# Predicted interface determinants for a nanobody against a Cupriavidus YafQ family toxin

## Target and binding site

The target is a type II toxin-antitoxin system YafQ family toxin from Cupriavidus; the chain shown may be one domain of it. Toxins of this family cleave messenger RNA. All structures here are computed, and every effect on binding was taken from the interface scoring of a structure prediction model, not from measurement.

Target sequence: MRMIEPTSQFRRDYKRELKGPYRLALQGQENELSAIIELLACDEALPARCRDHGLGGALRDCRDCHVRPDLLLIYRKPDAGTLQLIRLGSHSELGF

The site combines a helical face (Phe10, Arg11, Tyr14, Leu33, Ser34, Ala35, Ile37, Glu38, Ala41, Cys42) with strand residues Met3 and Ile4 and the loop residues Met1, Gln29, Glu30, Asn31 and Glu44. It is largely apolar, with acidic residues along one side.

The binder is a nanobody, numbered sequentially rather than by an antibody scheme.

Starting binder sequence: QVQLQESGGGLVQAGGSLRLTCALSERPPNIIPMGWFRQPPGKEREFVASLFLLHGRTHYTDSVKGRFTISRDNAENTLYLQMNSLKTEDTAVYYCAARDYVRSSPDEDYAYWGQGTQVTVSS

Computed backbone of the complex, before any changes:
């Protein structure tokens, strides 16, 4: 099981998204974001709808998965015991 | 603020069983995971078990595997620790804890802690 480590930027992204159009994916005890993060921390497969995939370039150590079709979680697993939460936002918000 | 309250501790003979209960006053949306820790006399607090609330995945420290079971009631904000085949080395104050993946810093394992319940295993 991995330790979940939010970055400062992820925390800012999270606060922004709580006020945005996808806020319901972050709210409630069984919200979509928390469900995906739990699977990632346990190294379990994500549902196919999340379209989990690796990134290139400056983000080559990171992966992108879809909490909603236009709500992306950018994360990395830098070692066997860590899950880092890097970014949360729409394609437009994250510059994709 | 989330408050955690442990109960179910006490004095038990070696080989016996106890069931600890942790009641949460509320559960924020970002709690992953919840767990049990213990502080033996004169030692630092140590990890015992954790539960990932949405998918039910569990993790145990090696010394308790096969003897302890962490669980929760899906309808209640309640976490349990079933402790079987207790040994004198299990004597400790047991703490319930919860990690918040938005608010916990990388240097803190868990953001919320109960006040603890004493478990004493006599030979």
């Amino acid at each position: 099981m991995r330790m979940i480590e939010p970055t400062s930027q992820f925390r800012r992204d999270y606060k922004r998204e709580l006020k945005g159009p996808y806020r319901l994916a972050l709210q409630g005890q069984e919200n979509e974001l928390s469900a995906i993060i739990e699977l990632l921390a346990c190294d379990e497969a994500l549902p196919a709808r999340c379209r989990d995939h690796g990134l290139g370039g400056a983000l080559r150590d990171c992966r992108d998965c879809h909490v909603r079709p236009d709500l992306l979680l950018i994360y990395r697993k830098p070692d066997a015991g860590t899950l880092q939460l890097i970014r949360l936002g729409s394609h437009s918000e994250l510059g994709f | 603020q989330v408050q955690l309250q442990e109960s179910g501790g006490g004095l038990v003979q070696a080989g016996g069983s106890l069931r600890l209960t942790c009641a949460l006053s509320e559960r924020p949306p970002n709690i992953i995971p919840m767990g049990w820790f213990r502080q033996p006399p004169g030692k630092e607090r140590e990890f015992v078990a954790s539960l990932f609330l949405l998918h039910g995945r569990t993790h145990y420290t090696d010394s308790v595997k096969g003897r302890f079971t962490i669980s929760r009631d899906n309808a209640e904000n309640t976490l349990y620790l079933q402790m079987n085949s207790l040994k004198t080395e299990d004597t400790a104050v047991y703490y319930c804890a919860a990690r918040d993946y938005v608010r916990s810093s990388p240097d803190e394992d868990y953001a919320y802690w109960g006040q603890g319940t004493q478990v004493t295993v006599s030979s």

In the starting model, CDR1 places Ile32 against the target's Ile4 and Ile37. CDR2 lies along Glu38, with Phe52 and Leu54 resting on the helix and Arg57 forming a salt bridge with Glu44. CDR3 contributes Tyr101, which contacts Ile4, Ser34 and Ile37.

## I32L + L54G + R103N

This variant scores far below the starting design in the prediction, so the start remains the incumbent. In the incumbent, Ile32 (CDR1) contacts the target's Ile4, Ser34, Ile37 and Glu38, while Leu54 (CDR2) covers Glu30, Ser34, Ala35 and Glu38. Arg103 (CDR3) only grazes Arg11. The variant's interface is not modelled reliably enough to compare contacts. Glycine at 54 offers no side chain to cover the helix, which may contribute.

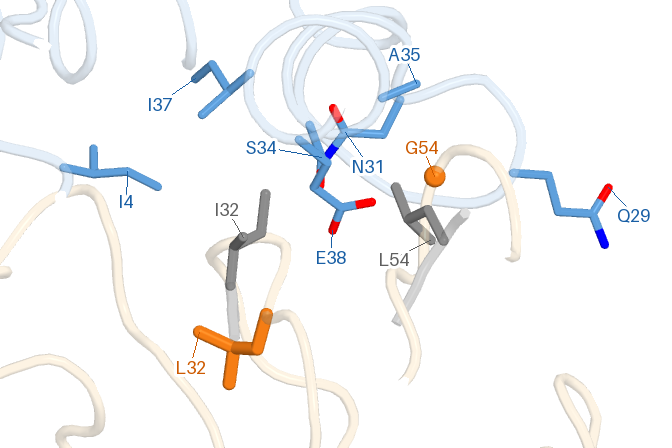
Close-up of I32L and L54G with target residues Ile4, Ser34, Ala35, Ile37 and Glu38; the old side chains are gray, the new ones orange and the target's residues blue. Only one of the repeated predictions is pictured each time, with dashes for its possible hydrogen bonds; the text goes by what most predictions agree on, which may be fewer bonds.

## I32R + L54R + D109W

Binding is predicted to diminish greatly, and the incumbent stands. Two apolar side chains, Ile32 and Leu54, become arginines, and Asp109 (CDR3), which lies at the edge of the target's Met3, becomes tryptophan. Again the model gives no dependable placement for the new residues. A plausible factor is the charge brought by Arg32 to a spot where isoleucine meets the target's Ile4 and Ile37.

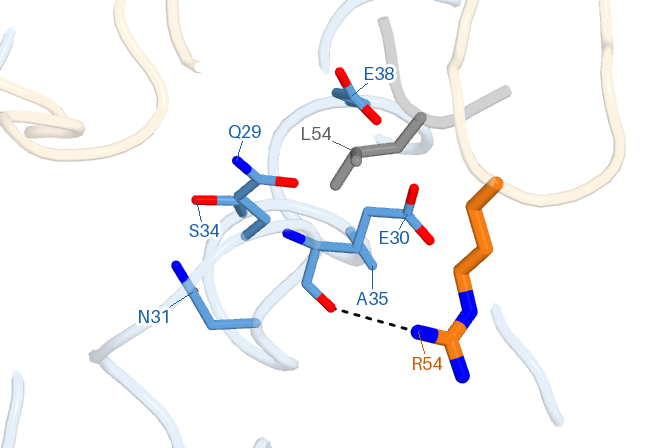
Close-up of L54R with target residues Glu30, Ser34, Ala35 and Glu38.

## L53T + R57I + D109N

This variant comes out ahead in the prediction and becomes the incumbent, carrying all three substitutions forward. In CDR2, Thr53 keeps the backbone hydrogen bond that Leu53 makes to the target's Glu38. Ile57 still touches Cys42 but gives up the salt bridge with Glu44. Asn109 stays at the edge of Met3, as Asp109 does, and the framework residue Phe47 gains contact with Met1. The salt bridge is evidently dispensable in this combination, though the contacts do not show which substitution brings the gain.

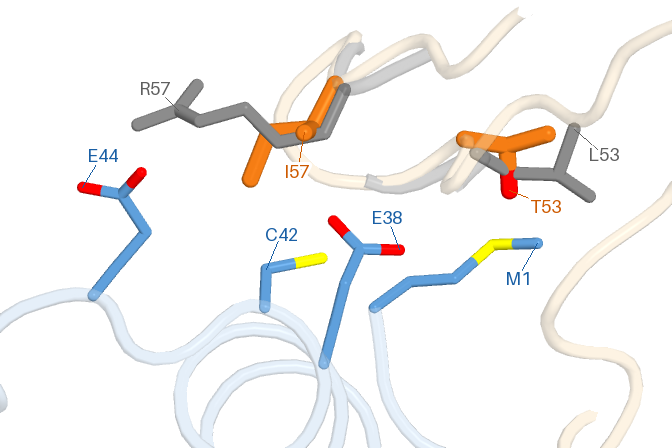
Close-up of L53T and R57I with target residues Met1, Glu38, Cys42 and Glu44.

## P33F + L54V + Y101I

The prediction places this variant below the incumbent, which is retained. Pro33 (CDR1) has no steady target contact, whereas Phe33 reaches Met1 and Ile4. Val54 preserves every contact of Leu54. In CDR3, Ile101 gains the target's Phe10 and Leu33 but loses Ile4 and the hydrogen bond that Tyr101 makes to Ser34. Isoleucine has no polar group to replace that bond, a possible part of the deficit. Elsewhere, Pro29 loses its backbone hydrogen bond to Ser34, and Phe47 its contact with Met1.

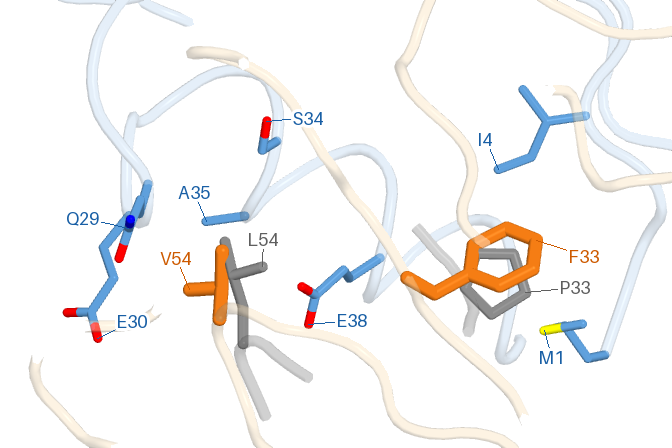
Close-up of P33F and L54V with target residues Met1, Ile4, Glu30, Ser34, Ala35 and Glu38.

## I32V + L54V + Y101I

Here too the variant is predicted to bind less well, and the incumbent is unchanged. Val32 exchanges contact with the target's Ile37 for contact with Ser34, while Val54 again matches Leu54. Ile101 retains only Ile4, losing Ser34 and Ile37. New polar contacts from the framework, Arg72 to Glu30 and Asn77 to Gln29, do not make up the difference. The smaller apolar side chains at 32 and 101 probably cover the site less fully, but their effects are not separated.

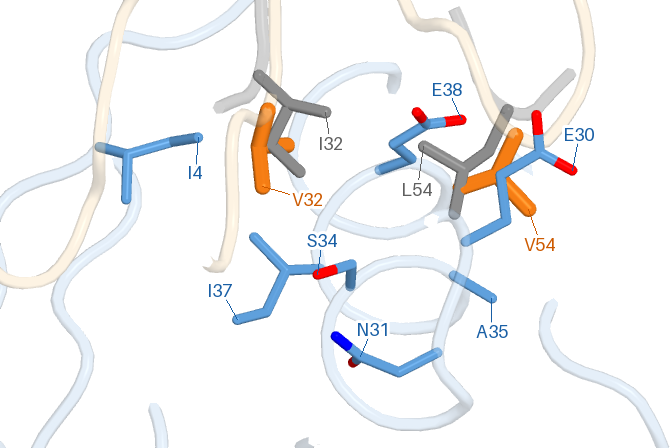
Close-up of I32V and L54V with target residues Ile4, Glu30, Ser34, Ala35, Ile37 and Glu38.

## F52L + R99K + R103S

The variant comes out behind in the prediction, leaving the incumbent in place. Leu52 (CDR2) keeps Phe52's contacts with the target's Met1, Glu38 and Cys42 but not with Ala41. Lys99 (CDR3) maintains the side-chain hydrogen bond to the backbone of Ile4 and trades contact with Met3 for contact with Ile4. Residue 103 stays marginal near Arg11. Further off, Ile32 loses Ile37 and Phe47 loses Met1. These scattered losses fit the lower score without singling out a cause.

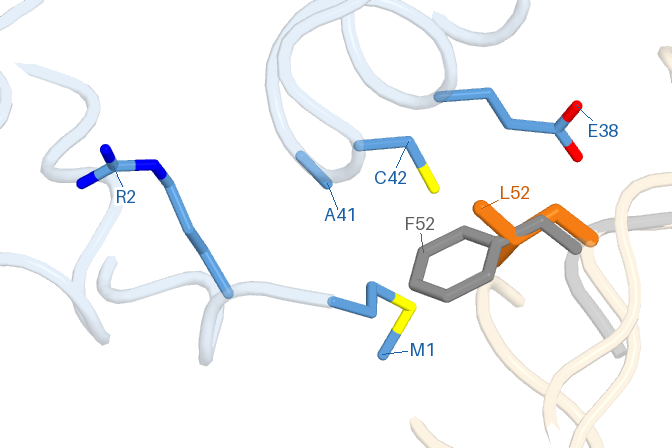
Close-up of F52L with target residues Met1, Glu38, Ala41 and Cys42.

## L54V + H55K + V102L

Binding is predicted to diminish, so none of these substitutions is adopted. Val54 loses Ser34 this time. In CDR2, Lys55 keeps its backbone hydrogen bond to the target's Glu38 but not the side-chain hydrogen bond that His55 makes there, a loss that may matter. Leu102 (CDR3) adds Phe10 to the existing contact with Tyr14, yet the backbone hydrogen bond to Arg11 disappears. Asn30 also loses its hydrogen bond to Tyr14.

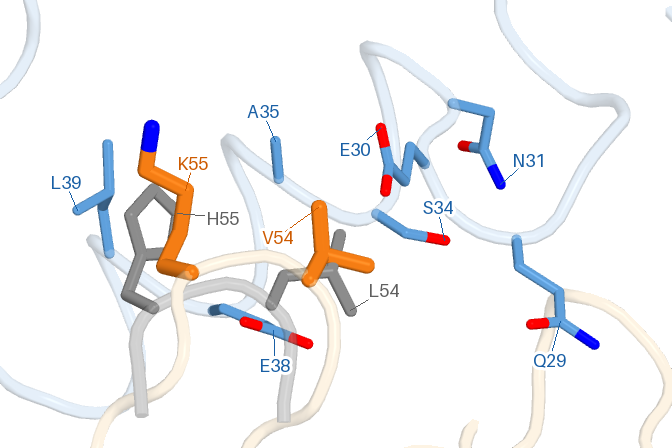
Close-up of L54V and H55K with target residues Glu30, Ser34, Ala35, Glu38 and Leu39.

## N30T + P33F + L54V

This variant scores above the incumbent in the prediction and replaces it, with all three substitutions kept. Thr30 (CDR1) rests against the target's Tyr14 instead of hydrogen bonding to it. Phe33 gains Met1, and Val54 holds all of Leu54's contacts. Arg27 gains a hydrogen bond to Gln29, and Tyr101 reaches Leu85. P33F and L54V also occur together in the lower-scoring set with Y101I. The contrast therefore points to keeping Tyr101, to adding Thr30, or to both.

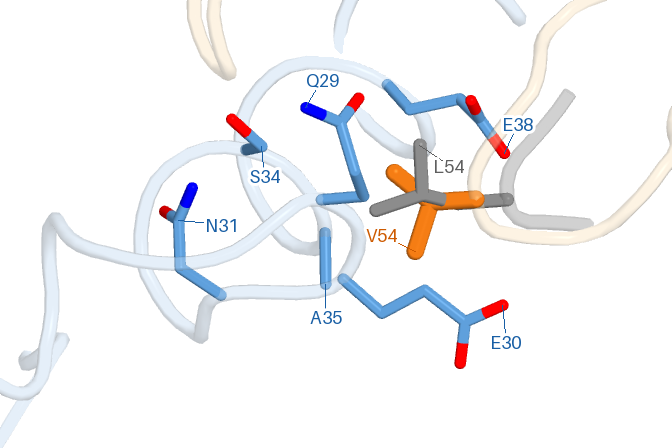
Close-up of L54V with target residues Glu30, Ser34, Ala35 and Glu38.

## I32P + Y101V + V102L

A large loss of binding is predicted, and the incumbent holds. At this stage Tyr101 spans the target's Ile4, Phe10, Leu33, Ser34, Ile37 and Leu85, Ile32 contacts Ile4, Ile37 and Glu38, and Val102 touches Tyr14. The variant's interface is too uncertain for its contacts to be read. Valine is much smaller than tyrosine and has no hydroxyl, so it is unlikely to serve all of those neighbors.

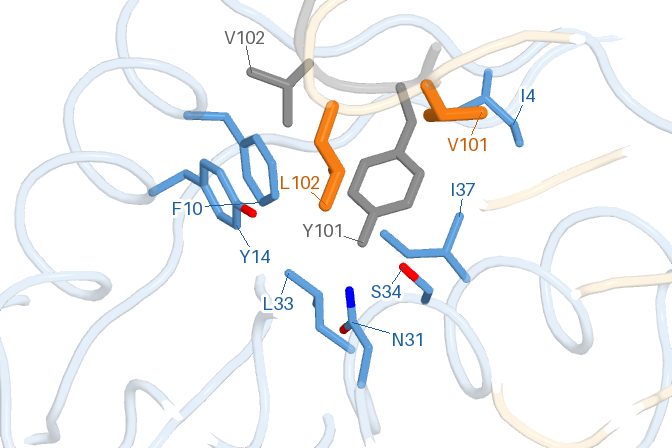
Close-up of Y101V and V102L with target residues Ile4, Phe10, Tyr14, Leu33, Ser34 and Ile37.

## T53N + V54Y + I57E

The variant falls far behind in the prediction and is set aside. Asn53 retains the backbone hydrogen bond to the target's Glu38. Tyr54 gains a hydrogen bond to Asn31 but loses Glu30. Ile57 touches Cys42, whereas Glu57 loses that contact and sits near Glu44. Repulsion between these two like charges is a reasonable partial explanation. Arg27 also loses its hydrogen bonds to Gln29.

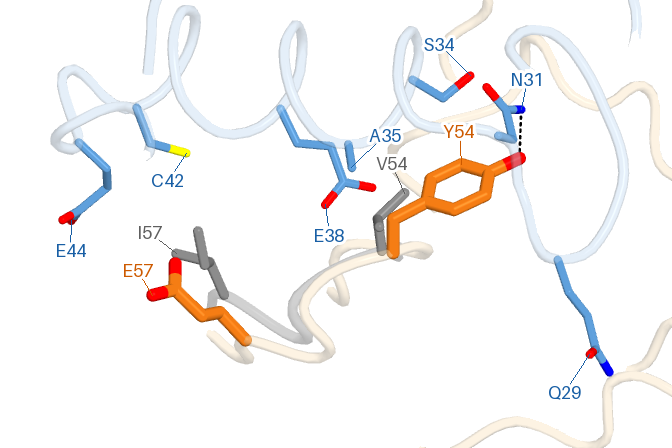
Close-up of V54Y and I57E with target residues Asn31, Ser34, Ala35, Glu38, Cys42 and Glu44.

## F52G + Y101I + D107S

Predicted binding is essentially unchanged, and the incumbent is kept. Gly52 gives up Phe52's contacts with the target's Met1, Ala41 and Cys42, while Phe33 picks up Ile4, Glu38 and Ala41. Ile101 retains only Ile37 from Tyr101's broad set. Residue 107 (CDR3) has no steady target contact in either form. The large aromatic Phe33 may compensate for the missing Phe52, offsetting losses elsewhere.

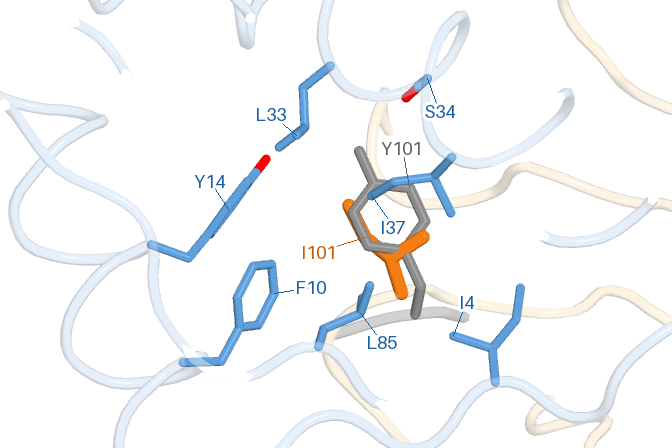
Close-up of Y101I with target residues Ile4, Phe10, Leu33, Ser34, Ile37 and Leu85.

## F52G + V102L + P106G

This variant is predicted to boost binding; it becomes the incumbent, and its three substitutions are carried forward. With Gly52 in place, Phe33 extends over the target's Glu38, Ala41 and Cys42. Leu102 keeps Tyr14, adds Phe10 and forms a backbone hydrogen bond to Arg11. Position 106 (CDR3) has no steady contact before or after. Leucine's larger apolar side chain suits the neighboring aromatic residues, a likely but unisolated contribution.

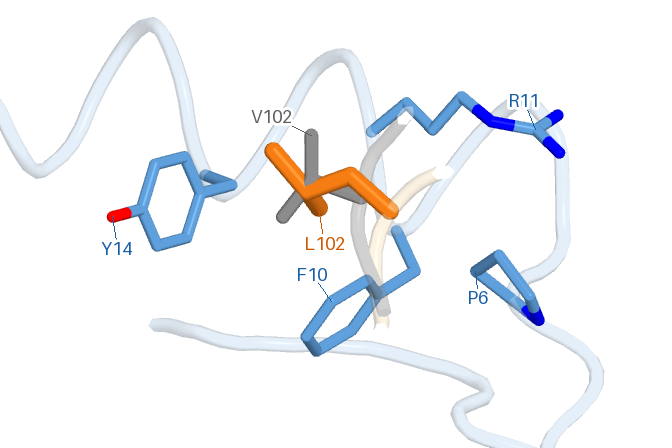
Close-up of V102L with target residues Phe10, Arg11 and Tyr14.

## G52L + T53N + V54H

Predicted binding drops sharply, and the incumbent remains. Leu52 contacts the target's Glu38 and Cys42, where Gly52 only brushes Glu38. Asn53 preserves its backbone hydrogen bond. His54 gains Asn31 and Glu38 but loses Glu30. At the same time Phe33 loses Cys42, perhaps because Leu52 now occupies part of that space. Several contacts are gained, so the contact pattern does not account for so large a drop.

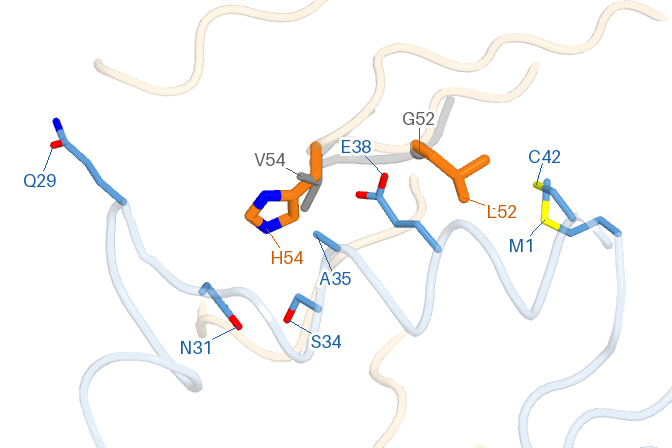
Close-up of G52L and V54H with target residues Asn31, Ser34, Ala35, Glu38 and Cys42.

## T53H + R99F + L102Y

The prediction ranks this variant below the incumbent, which is left as it is. His53 adds contact and a hydrogen bond with the target's Gln29. Phe99 touches Ile4 but cannot replace the side-chain hydrogen bond from Arg99 to the backbone of Arg2, which may count against it. Tyr102 loses Phe10 while reaching Arg11 and Lys15. Ile57 also loses its backbone hydrogen bond to Glu38.

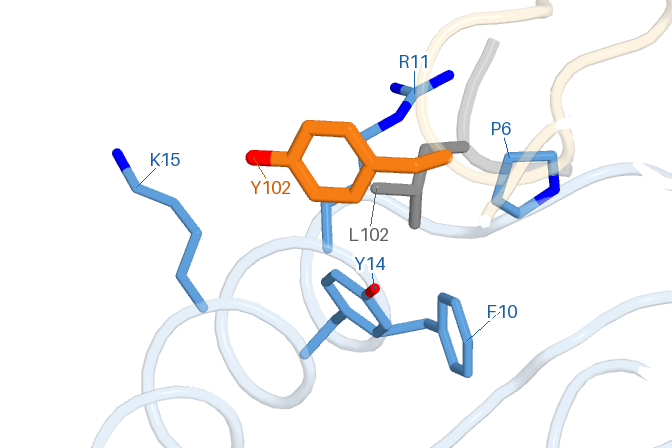
Close-up of L102Y with target residues Phe10, Arg11, Tyr14 and Lys15.

## R27A + Y101G + S104K

This variant scores far below the incumbent in the prediction, and nothing is carried forward. Ala27 (CDR1) still touches the target's Gln29 but loses both hydrogen bonds made by Arg27. Gly101 merely skims Ile4, Pro6 and Leu85, where Tyr101 meets seven target residues. Lys104 (CDR3) stays marginal near Arg11. The missing side chain at 101 probably leaves much of the apolar surface uncovered.

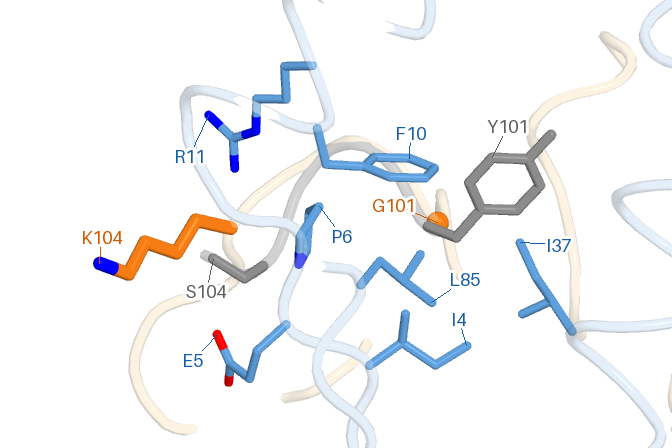
Close-up of Y101G and S104K with target residues Ile4, Pro6, Phe10, Arg11, Ile37 and Leu85.

## I32Y + V54M + Y101R

Binding is predicted to diminish severely, and the incumbent persists. Tyr32 contacts the target's Ile4 and Ile37 but loses Ser34 and Glu38. Met54 loses Glu30. Arg101 keeps Leu33 and Ile37 and hydrogen bonds to Ser34, but abandons Ile4, Phe10, Tyr14 and Leu85. A charged side chain is probably a poor substitute for tyrosine on this mostly apolar surface.

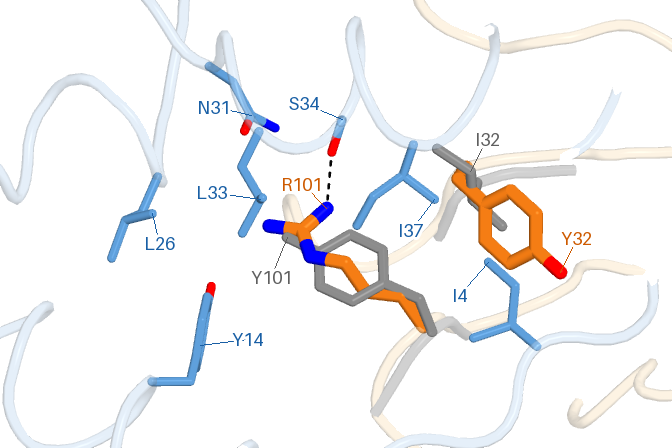
Close-up of I32Y and Y101R with target residues Ile4, Tyr14, Leu33, Ser34 and Ile37.

## I32R + F33P + S50A

The variant lands far behind in the prediction, with no change to the incumbent. Arg32 gains a side-chain hydrogen bond to the backbone of the target's Gln29 but loses Ile37 and Glu38. Pro33 keeps Met1 alone, losing Glu38, Ala41 and Cys42. Ala50 (CDR2) drops Ser50's faint contact with Met1. Putting a charge at 32 while shrinking 33 likely weakens the apolar contact, although the two effects cannot be divided.

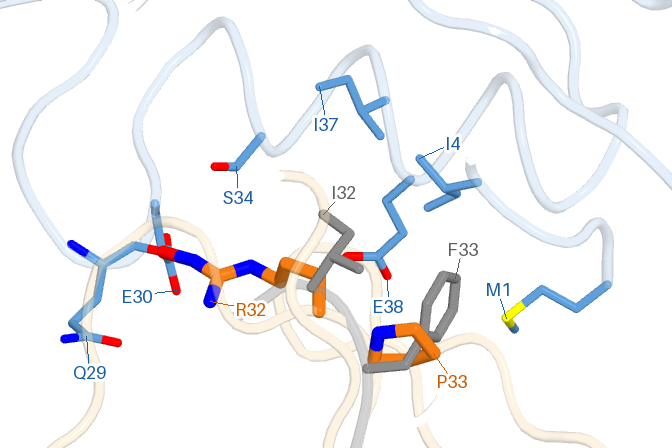
Close-up of I32R and F33P with target residues Met1, Gln29, Ser34, Ile37 and Glu38.

## P29S + F33P + R99K

This variant comes out behind in the prediction, and the incumbent is retained. Ser29 (CDR1) keeps the backbone hydrogen bond to the target's Ser34 and adds a side-chain one to the backbone of Leu26. Lys99 preserves the hydrogen bond to the backbone of Arg2 and gains Ile4. Pro33 again keeps only Met1, and its smaller, non-aromatic side chain may explain part of the loss. Gly56 and Ile57 also lose their backbone hydrogen bonds to Glu38.

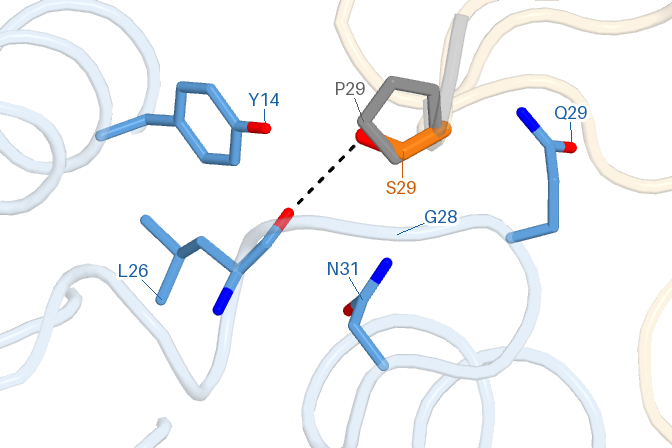
Close-up of P29S with target residues Leu26, Gly28, Gln29 and Asn31.

## The final design

The best design overall is the incumbent established by F52G + V102L + P106G. It also carries L53T, R57I, D109N, N30T, P33F and L54V, and its predicted binding is far better than that of the start.

Final binder sequence: QVQLQESGGGLVQAGGSLRLTCALSERPPTIIFMGWFRQPPGKEREFVASLGTVHGITHYTDSVKGRFTISRDNAENTLYLQMNSLKTEDTAVYYCAARDYLRSSGDENYAYWGQGTQVTVSS

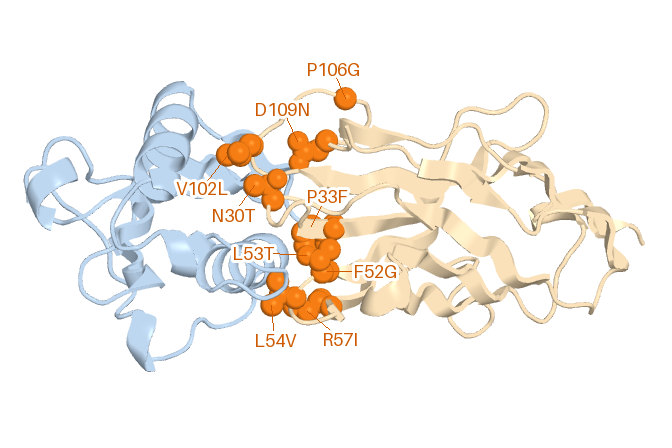
The whole final complex, with the target in pale blue, the binder in pale orange and the side chains that differ from the start as orange spheres.

## What this target wants from a binder

The predictions favor a broad aromatic side chain at 101, lying across the target's Ile4, Phe10, Tyr14, Leu33, Ile37 and Leu85. No replacement of Tyr101 comes out ahead: isoleucine ranges from neutral to worse, and valine, glycine and arginine all appear in sets that fall far behind. Ile32 is likewise never improved upon, and both sets that place arginine there fare very poorly. Every such set includes other substitutions, so these lessons are strong patterns, not isolated effects.

On the helix, a medium-sized apolar residue is favored at 54. Valine generally preserves leucine's contacts, whereas glycine, arginine, tyrosine, histidine and methionine all occur in sets with large losses. Phenylalanine at 33 pairs well with glycine at 52, covering Met1, Glu38, Ala41 and Cys42; returning 33 to proline accompanies losses. Leucine at 102 suits Phe10 and Tyr14 in the final context, though it also appears in sets that lose.

Polar contacts frame this apolar core. The predictions favor retaining Arg27 near Gln29, His55 near Glu38, and Arg99 near the backbone of Arg2, while the CDR2 backbone holds Glu38. At 57, isoleucine is accepted in place of arginine, but an acidic residue near Glu44 is best avoided. Overall, the predictions favor broad apolar coverage and advise against charge at 32 and 101 or an absent side chain at 101.